Designing an antibody Fv against cellulose synthase

The target is cellulose synthase from Rhodoferax koreense, possibly a single domain of it.

Target sequence: MQSLIQIFKLDEVKKGIAKKTGNPYEIHTAQAALIDENGQIDTVGVLDIPPALREKVQPGLYAGSFAMKTNFQSGRIESVLTGLVPHVVRAAPPAPSTPAAKA

Starting heavy (HC) and light (LC) chains: VH: QVQLQESGPGLVKPSETLSLTCAVSGHSFGSGDYWGWIRQPPGRGLEWIGSITYSGSSDTNPSLKSRATISVDTSKNQFSLKLNSVTAADTAVYYCARDHQYIPAFTYWGQGTLVTVSS VL: DIQLTQSPSFLSASVGDRVTIICRASQGTDNPPAWYQQKPGKAPKLLIYAGSILKSGVPSRFSGSGSGTEFTLTISSLQPEDFATYYCQQLDNNLITFGQGTKVEIK

All structures and effects are computed predictions, and none is confirmed by experiment. Each chain is numbered sequentially, and residues not marked HC or LC belong to the target.

The first variant combines LC N31Q, Y49H and L91Y, at positions that pack against V88, E37 and R90, respectively. Its predicted affinity is lower than that of the incumbent, the best design so far. No reliable pose emerges, so the contacts cannot explain the loss.

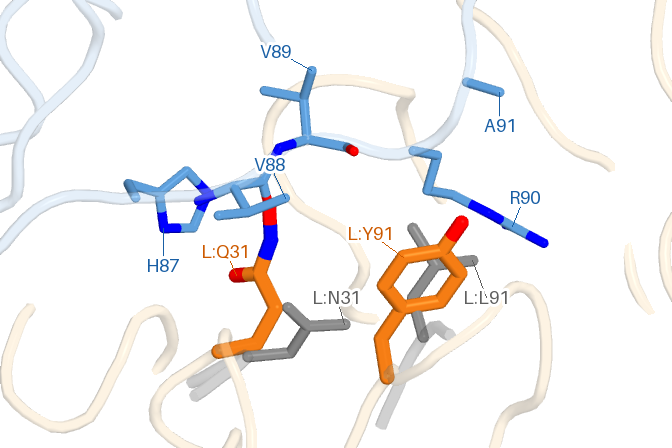
LC N31Q and L91Y beside target H87 to A91, with old side chains gray, new ones orange and target residues blue. Throughout, dashed lines are the polar contacts of just the one model drawn; the text counts only contacts that most of the models share.

The next variant carries HC Y102G with LC Y49T and N94D. HC Y102 lies against I35, L61 and V89, LC Y49 meets E37, and LC N94 hydrogen-bonds to the A91 backbone. The variant is predicted to bind far more loosely. Its placement is uncertain, but glycine leaves no side chain to cover that hydrophobic patch, a plausible cost.

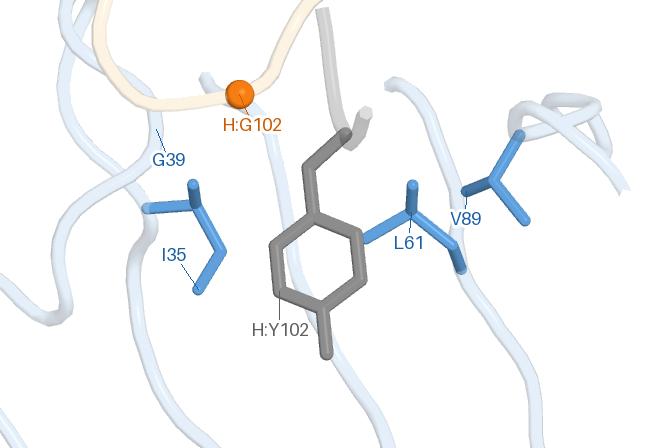
HC Y102G, overlaid on the incumbent's pose, with target I35, G39, L61 and V89.

HC G32F alters a position with no steady target contact, while LC Y49E and N94L replace the partners of E37 and A91. Binding is expected to decrease sharply. There is no dependable pose, though glutamate could repel E37, and leucine has no side-chain hydrogen bond to offer A91.

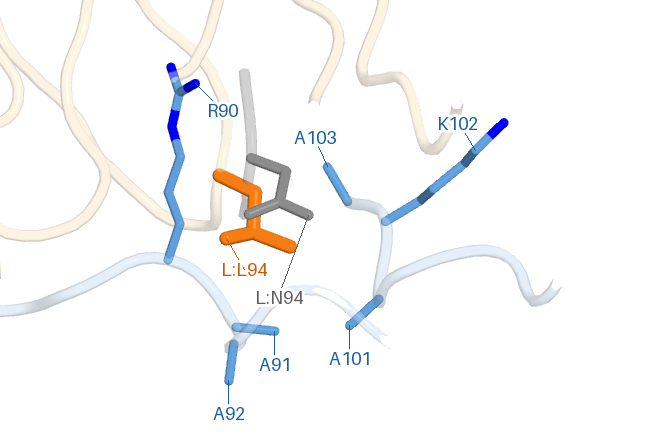
LC N94L with target R90 to A92 and A101 to A103.

HC Q101M and Y102L change neighbors in CDR-H3, one lying along R90 and the other on the hydrophobic patch. Predicted binding is preserved, and the incumbent stays. HC M101 keeps the backbone hydrogen bond to R90 and adds A92, while HC L102 holds L61 and V89 but loses I35. A smaller hydrophobic side chain appears adequate here, at least in this pairing.

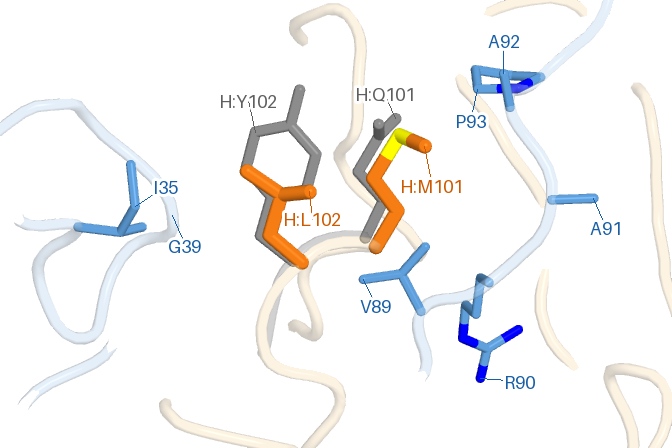
HC Q101M and Y102L with target I35, G39 and V89 to P93.

HC Y34F removes the hydroxyl from a residue that rests on R90 and hydrogen-bonds to the A92 backbone, and HC S57G trims one with no steady contact. The complex is predicted to form more readily, and this variant becomes the incumbent. HC F34 packs against R90, A92 and P93, HC G57 skims P93 to P96, and HC D59 now meets P93. This alanine- and proline-rich stretch may prefer close nonpolar contact, though the two mutations cannot be separated.

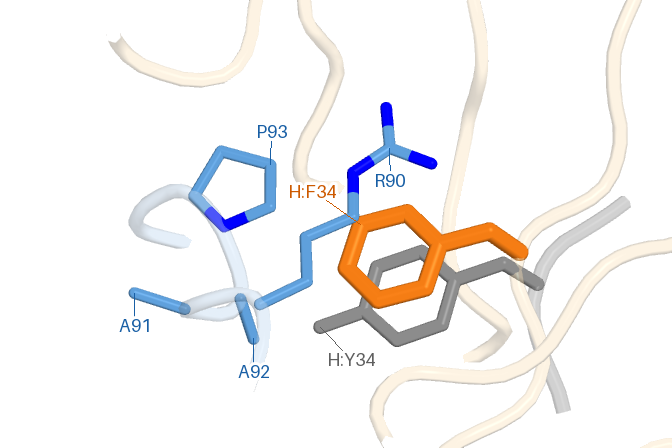
HC Y34F with target R90 to P93.

HC F34L, S51G and Q101E come with LC I53T. The old HC residues all touch R90, HC S51 only faintly, and LC I53 covers Q2, S3, L4 and A63. Predicted affinity is much lower. No trustworthy pose results, but shrinking two hydrophobic side chains may weaken both sites.

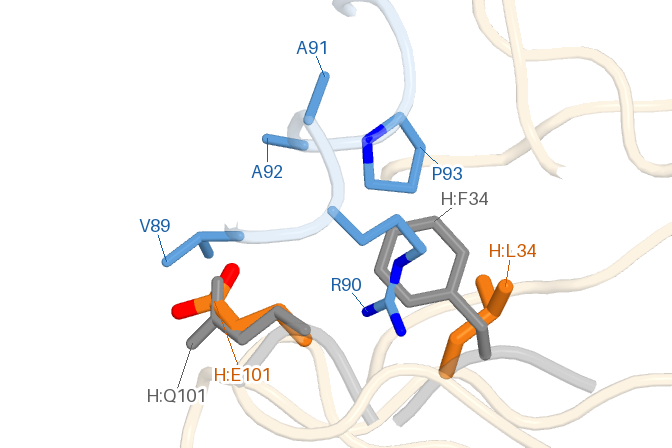
HC F34L and Q101E with target V89 to P93.

HC R98K, D99Y and H100E are joined by LC Y49L. HC R98 hydrogen-bonds to the N38 backbone, HC D99 forms a salt bridge with R90, HC H100 touches G39, and LC Y49 spans L4 and E37. This variant is predicted to bind much more loosely. Its pose is unresolved, but forfeiting the salt bridge and bringing glutamate toward an acidic loop could both hurt.

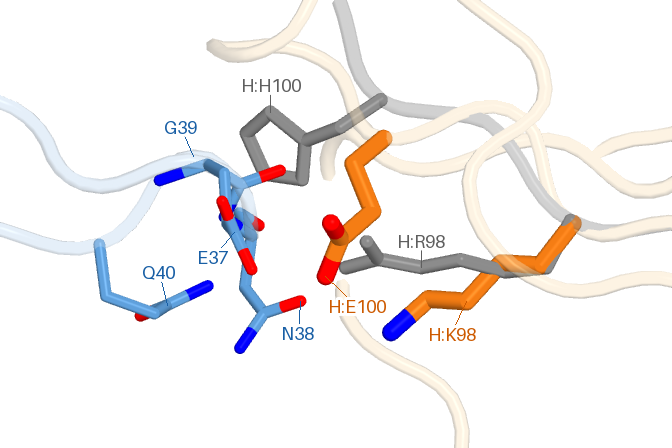
HC R98K and H100E, overlaid on the incumbent's pose, with target E37 to Q40.

HC D59A, HC Q101L and LC S56T replace residues that contact P93, both V89 and R90, and E37, respectively. Binding is expected to decrease. LC T56 keeps its hydrogen bonds, but HC A59 scarcely reaches P93, and HC L101 trades V89 for A92 and lacks the backbone bond to R90. Those losses may outweigh the new contacts of LC N94 with R90 and P93.

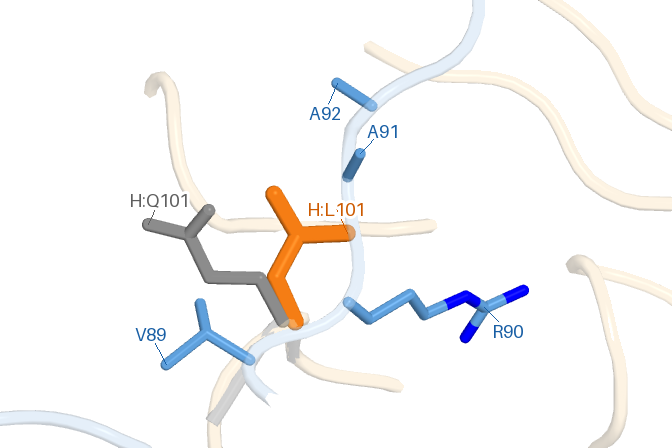
HC Q101L with target V89 to A92.

HC S58L and D59G alter residues that respectively graze and pack against P93, and LC Y49F changes the ring on L4 and E37. Predicted binding is impaired. Both new HC residues only brush P93, LC F49 keeps E37 but loses L4, and LC I53 leaves A63. Thinner packing is a likely cause, despite a new hydrogen bond from LC N94 to R90.

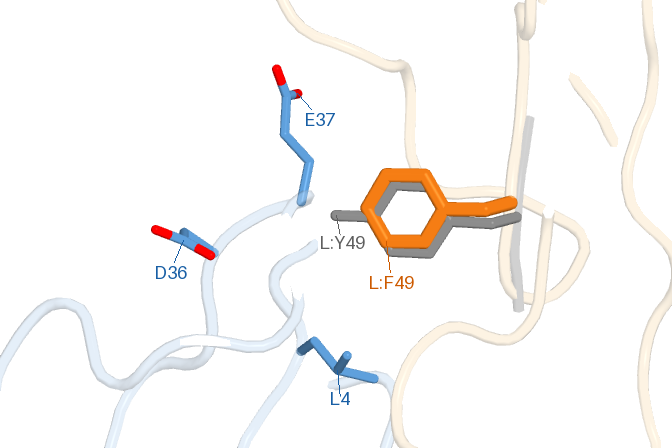
LC Y49F with target L4, D36 and E37.

HC G57A and Q101L accompany LC N31I and S56Y. HC G57 skims the prolines, HC Q101 follows V89 and R90, LC N31 meets V88, and LC S56 hydrogen-bonds to E37. The complex is predicted to form far less readily. LC Y56 loses those bonds, and packing on I35, A92 and P93 is rearranged or lost. HC L101 keeps its backbone bond this time, so the weakened hold on E37 is a stronger suspect.

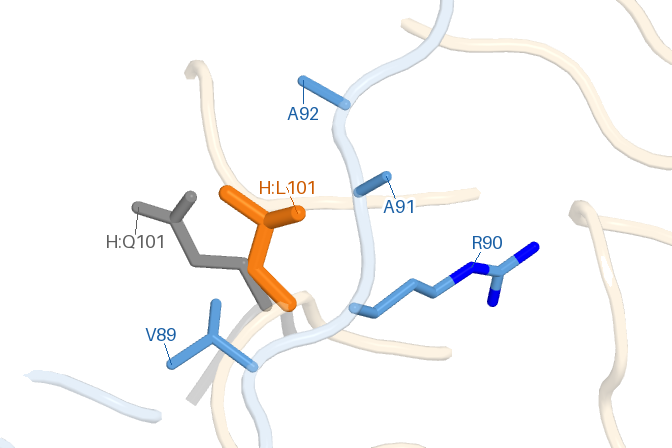
HC Q101L with target V89 to A92.

The next variant combines HC S58T, I103L, P104L and T107N. HC S58 grazes P93 and P94, HC I103 touches E37 and G39 and bonds to H87 through its backbone, HC P104 meets H87 and R90, and HC T107 hardly reaches E37. Predicted affinity is higher, making this the incumbent. HC L103 adds N38 but loses the H87 bond, HC L104 adds V88, and HC N107 hydrogen-bonds to N38 and the E37 backbone. HC D59 also gains a salt bridge with R90. Fuller packing and better polar pairing probably share the credit.

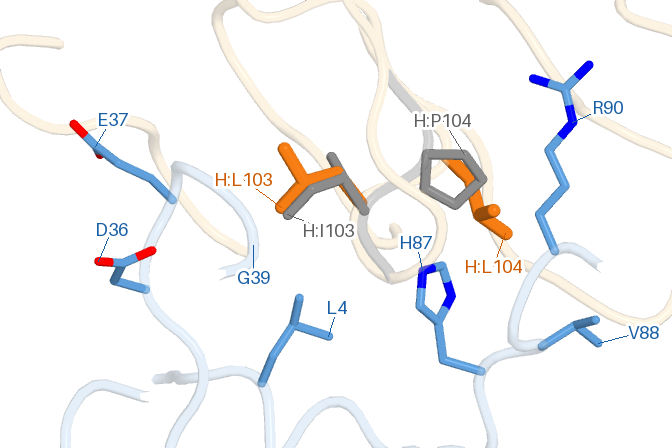
HC I103L and P104L with target L4, D36, E37, G39, H87, V88 and R90.

HC F34M, G57R and N107L are paired with LC Y49H. The first two positions face the stretch from R90 to P96, and the others both contact E37. The variant is predicted to bind far more loosely. No pose is credible, but leucine cannot reproduce the amide hydrogen bonds of HC N107, and arginine may crowd the prolines.

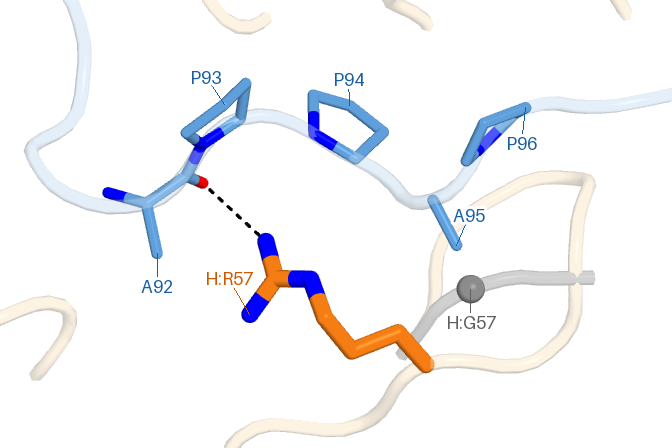
HC G57R with target A92 to P96.

LC D30N, K55M and L91D change a residue grazing P86 and V88, one now only brushing E37, and one packed against R90. Binding is expected to stay level, so the incumbent remains. LC M55 packs against E37, and LC D91 forms a salt bridge with R90 while HC D59 loses its own. The arginine seems merely to exchange partners.

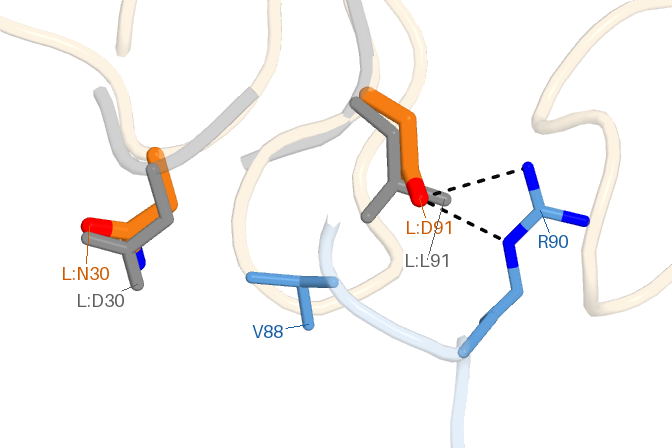
LC D30N and L91D with target V88 and R90.

HC S55D, LC P32R and LC K55M replace residues in marginal contact with A95 and P96, V85 to H87, and E37, respectively. Predicted binding is improved, and all three are carried forward. HC D55 packs against A95, LC R32 against V85 and LC M55 against E37. The new charges form no salt bridges, so the gain may come from longer side chains firming up loose contacts. LC K55M also appeared in the preceding, level variant, leaving its share uncertain.

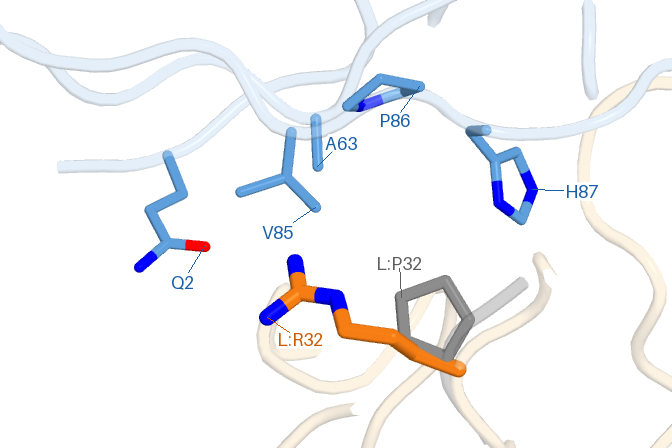
LC P32R with target Q2, A63 and V85 to H87.

HC L103E and L104W come with LC Y49S and I96P. HC L103 covers E37 to G39, HC L104 meets H87, V88 and R90, LC Y49 spans L4 and E37, and LC I96 grazes R90. The complex is predicted to form much less readily. Without a reliable pose, repulsion from E37 and crowding by tryptophan remain conjectures.

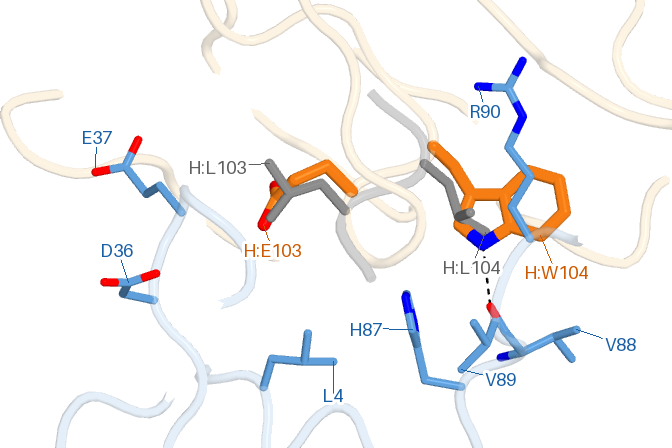
HC L103E and L104W with target L4, D36, E37 and H87 to R90.

HC F34Q, HC T58R and LC S52D replace the ring on R90, A92 and P93, a residue brushing P93, and a hydrogen-bond partner of Q2. Predicted affinity is lower. HC Q34 retains only R90, HC R58 merely skims the prolines, and LC D52 loses the Q2 bond. New hydrogen bonds from LC N94 to R90 and A91 apparently do not compensate.

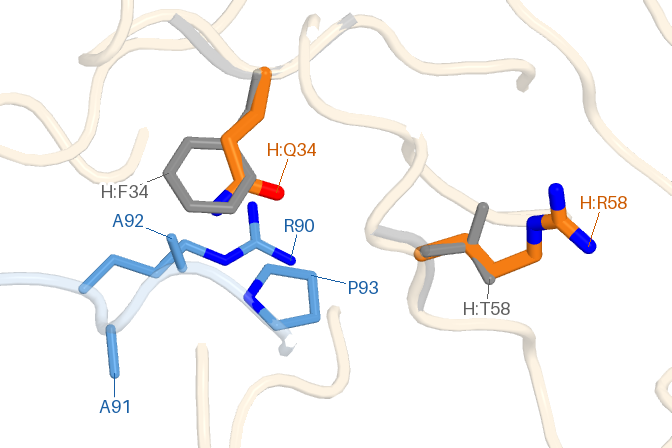
HC F34Q and T58R with target R90 to P93.

The best design overall carries HC Y34F, S55D, S57G, S58T, I103L, P104L and T107N with LC P32R and K55M. Its modelled interface is confident, and it is predicted to bind far better than the starting Fv.

Final sequences: VH: QVQLQESGPGLVKPSETLSLTCAVSGHSFGSGDFWGWIRQPPGRGLEWIGSITYDGGTDTNPSLKSRATISVDTSKNQFSLKLNSVTAADTAVYYCARDHQYLLAFNYWGQGTLVTVSS VL: DIQLTQSPSFLSASVGDRVTIICRASQGTDNRPAWYQQKPGKAPKLLIYAGSILMSGVPSRFSGSGSGTEFTLTISSLQPEDFATYYCQQLDNNLITFGQGTKVEIK

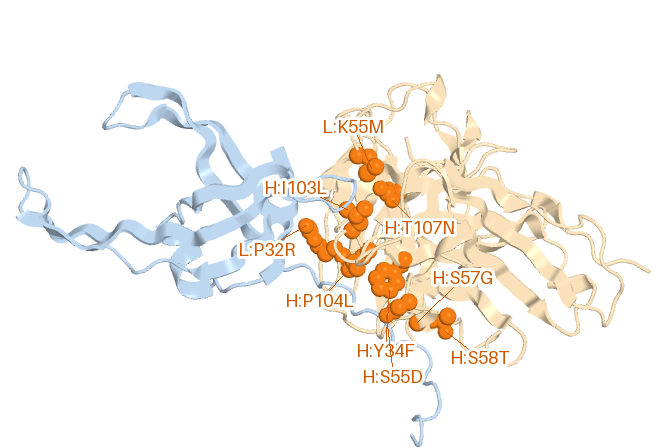
The final complex, with the target pale blue, the binder pale orange and side chains that differ from the start as orange spheres.

The predictions favor a binder that holds two target loops. Around R90, they favor aspartates at HC 59 and 99, the backbone hydrogen bond from HC 101, and nonpolar packing from HC F34 and L104, with glycine at HC 57 beside the prolines. Around E37 to G39, they favor hydrogen bonds from HC R98, N107 and Y108 and LC S56, backed by packing from HC L103 and LC Y49. The patch of I35, L61 and V89 suits tyrosine or leucine at HC 102, while LC S52 and I53 cover the target's N-terminal strand and LC R32 reaches V85.

The predictions disfavor variants that place acidic residues near E37, strip the side chain from HC 102, or replace HC F34 with a nonaromatic residue. Every variant that replaces LC Y49 also fares worse. Because no mutation is tested alone, these preferences are inferences from combinations.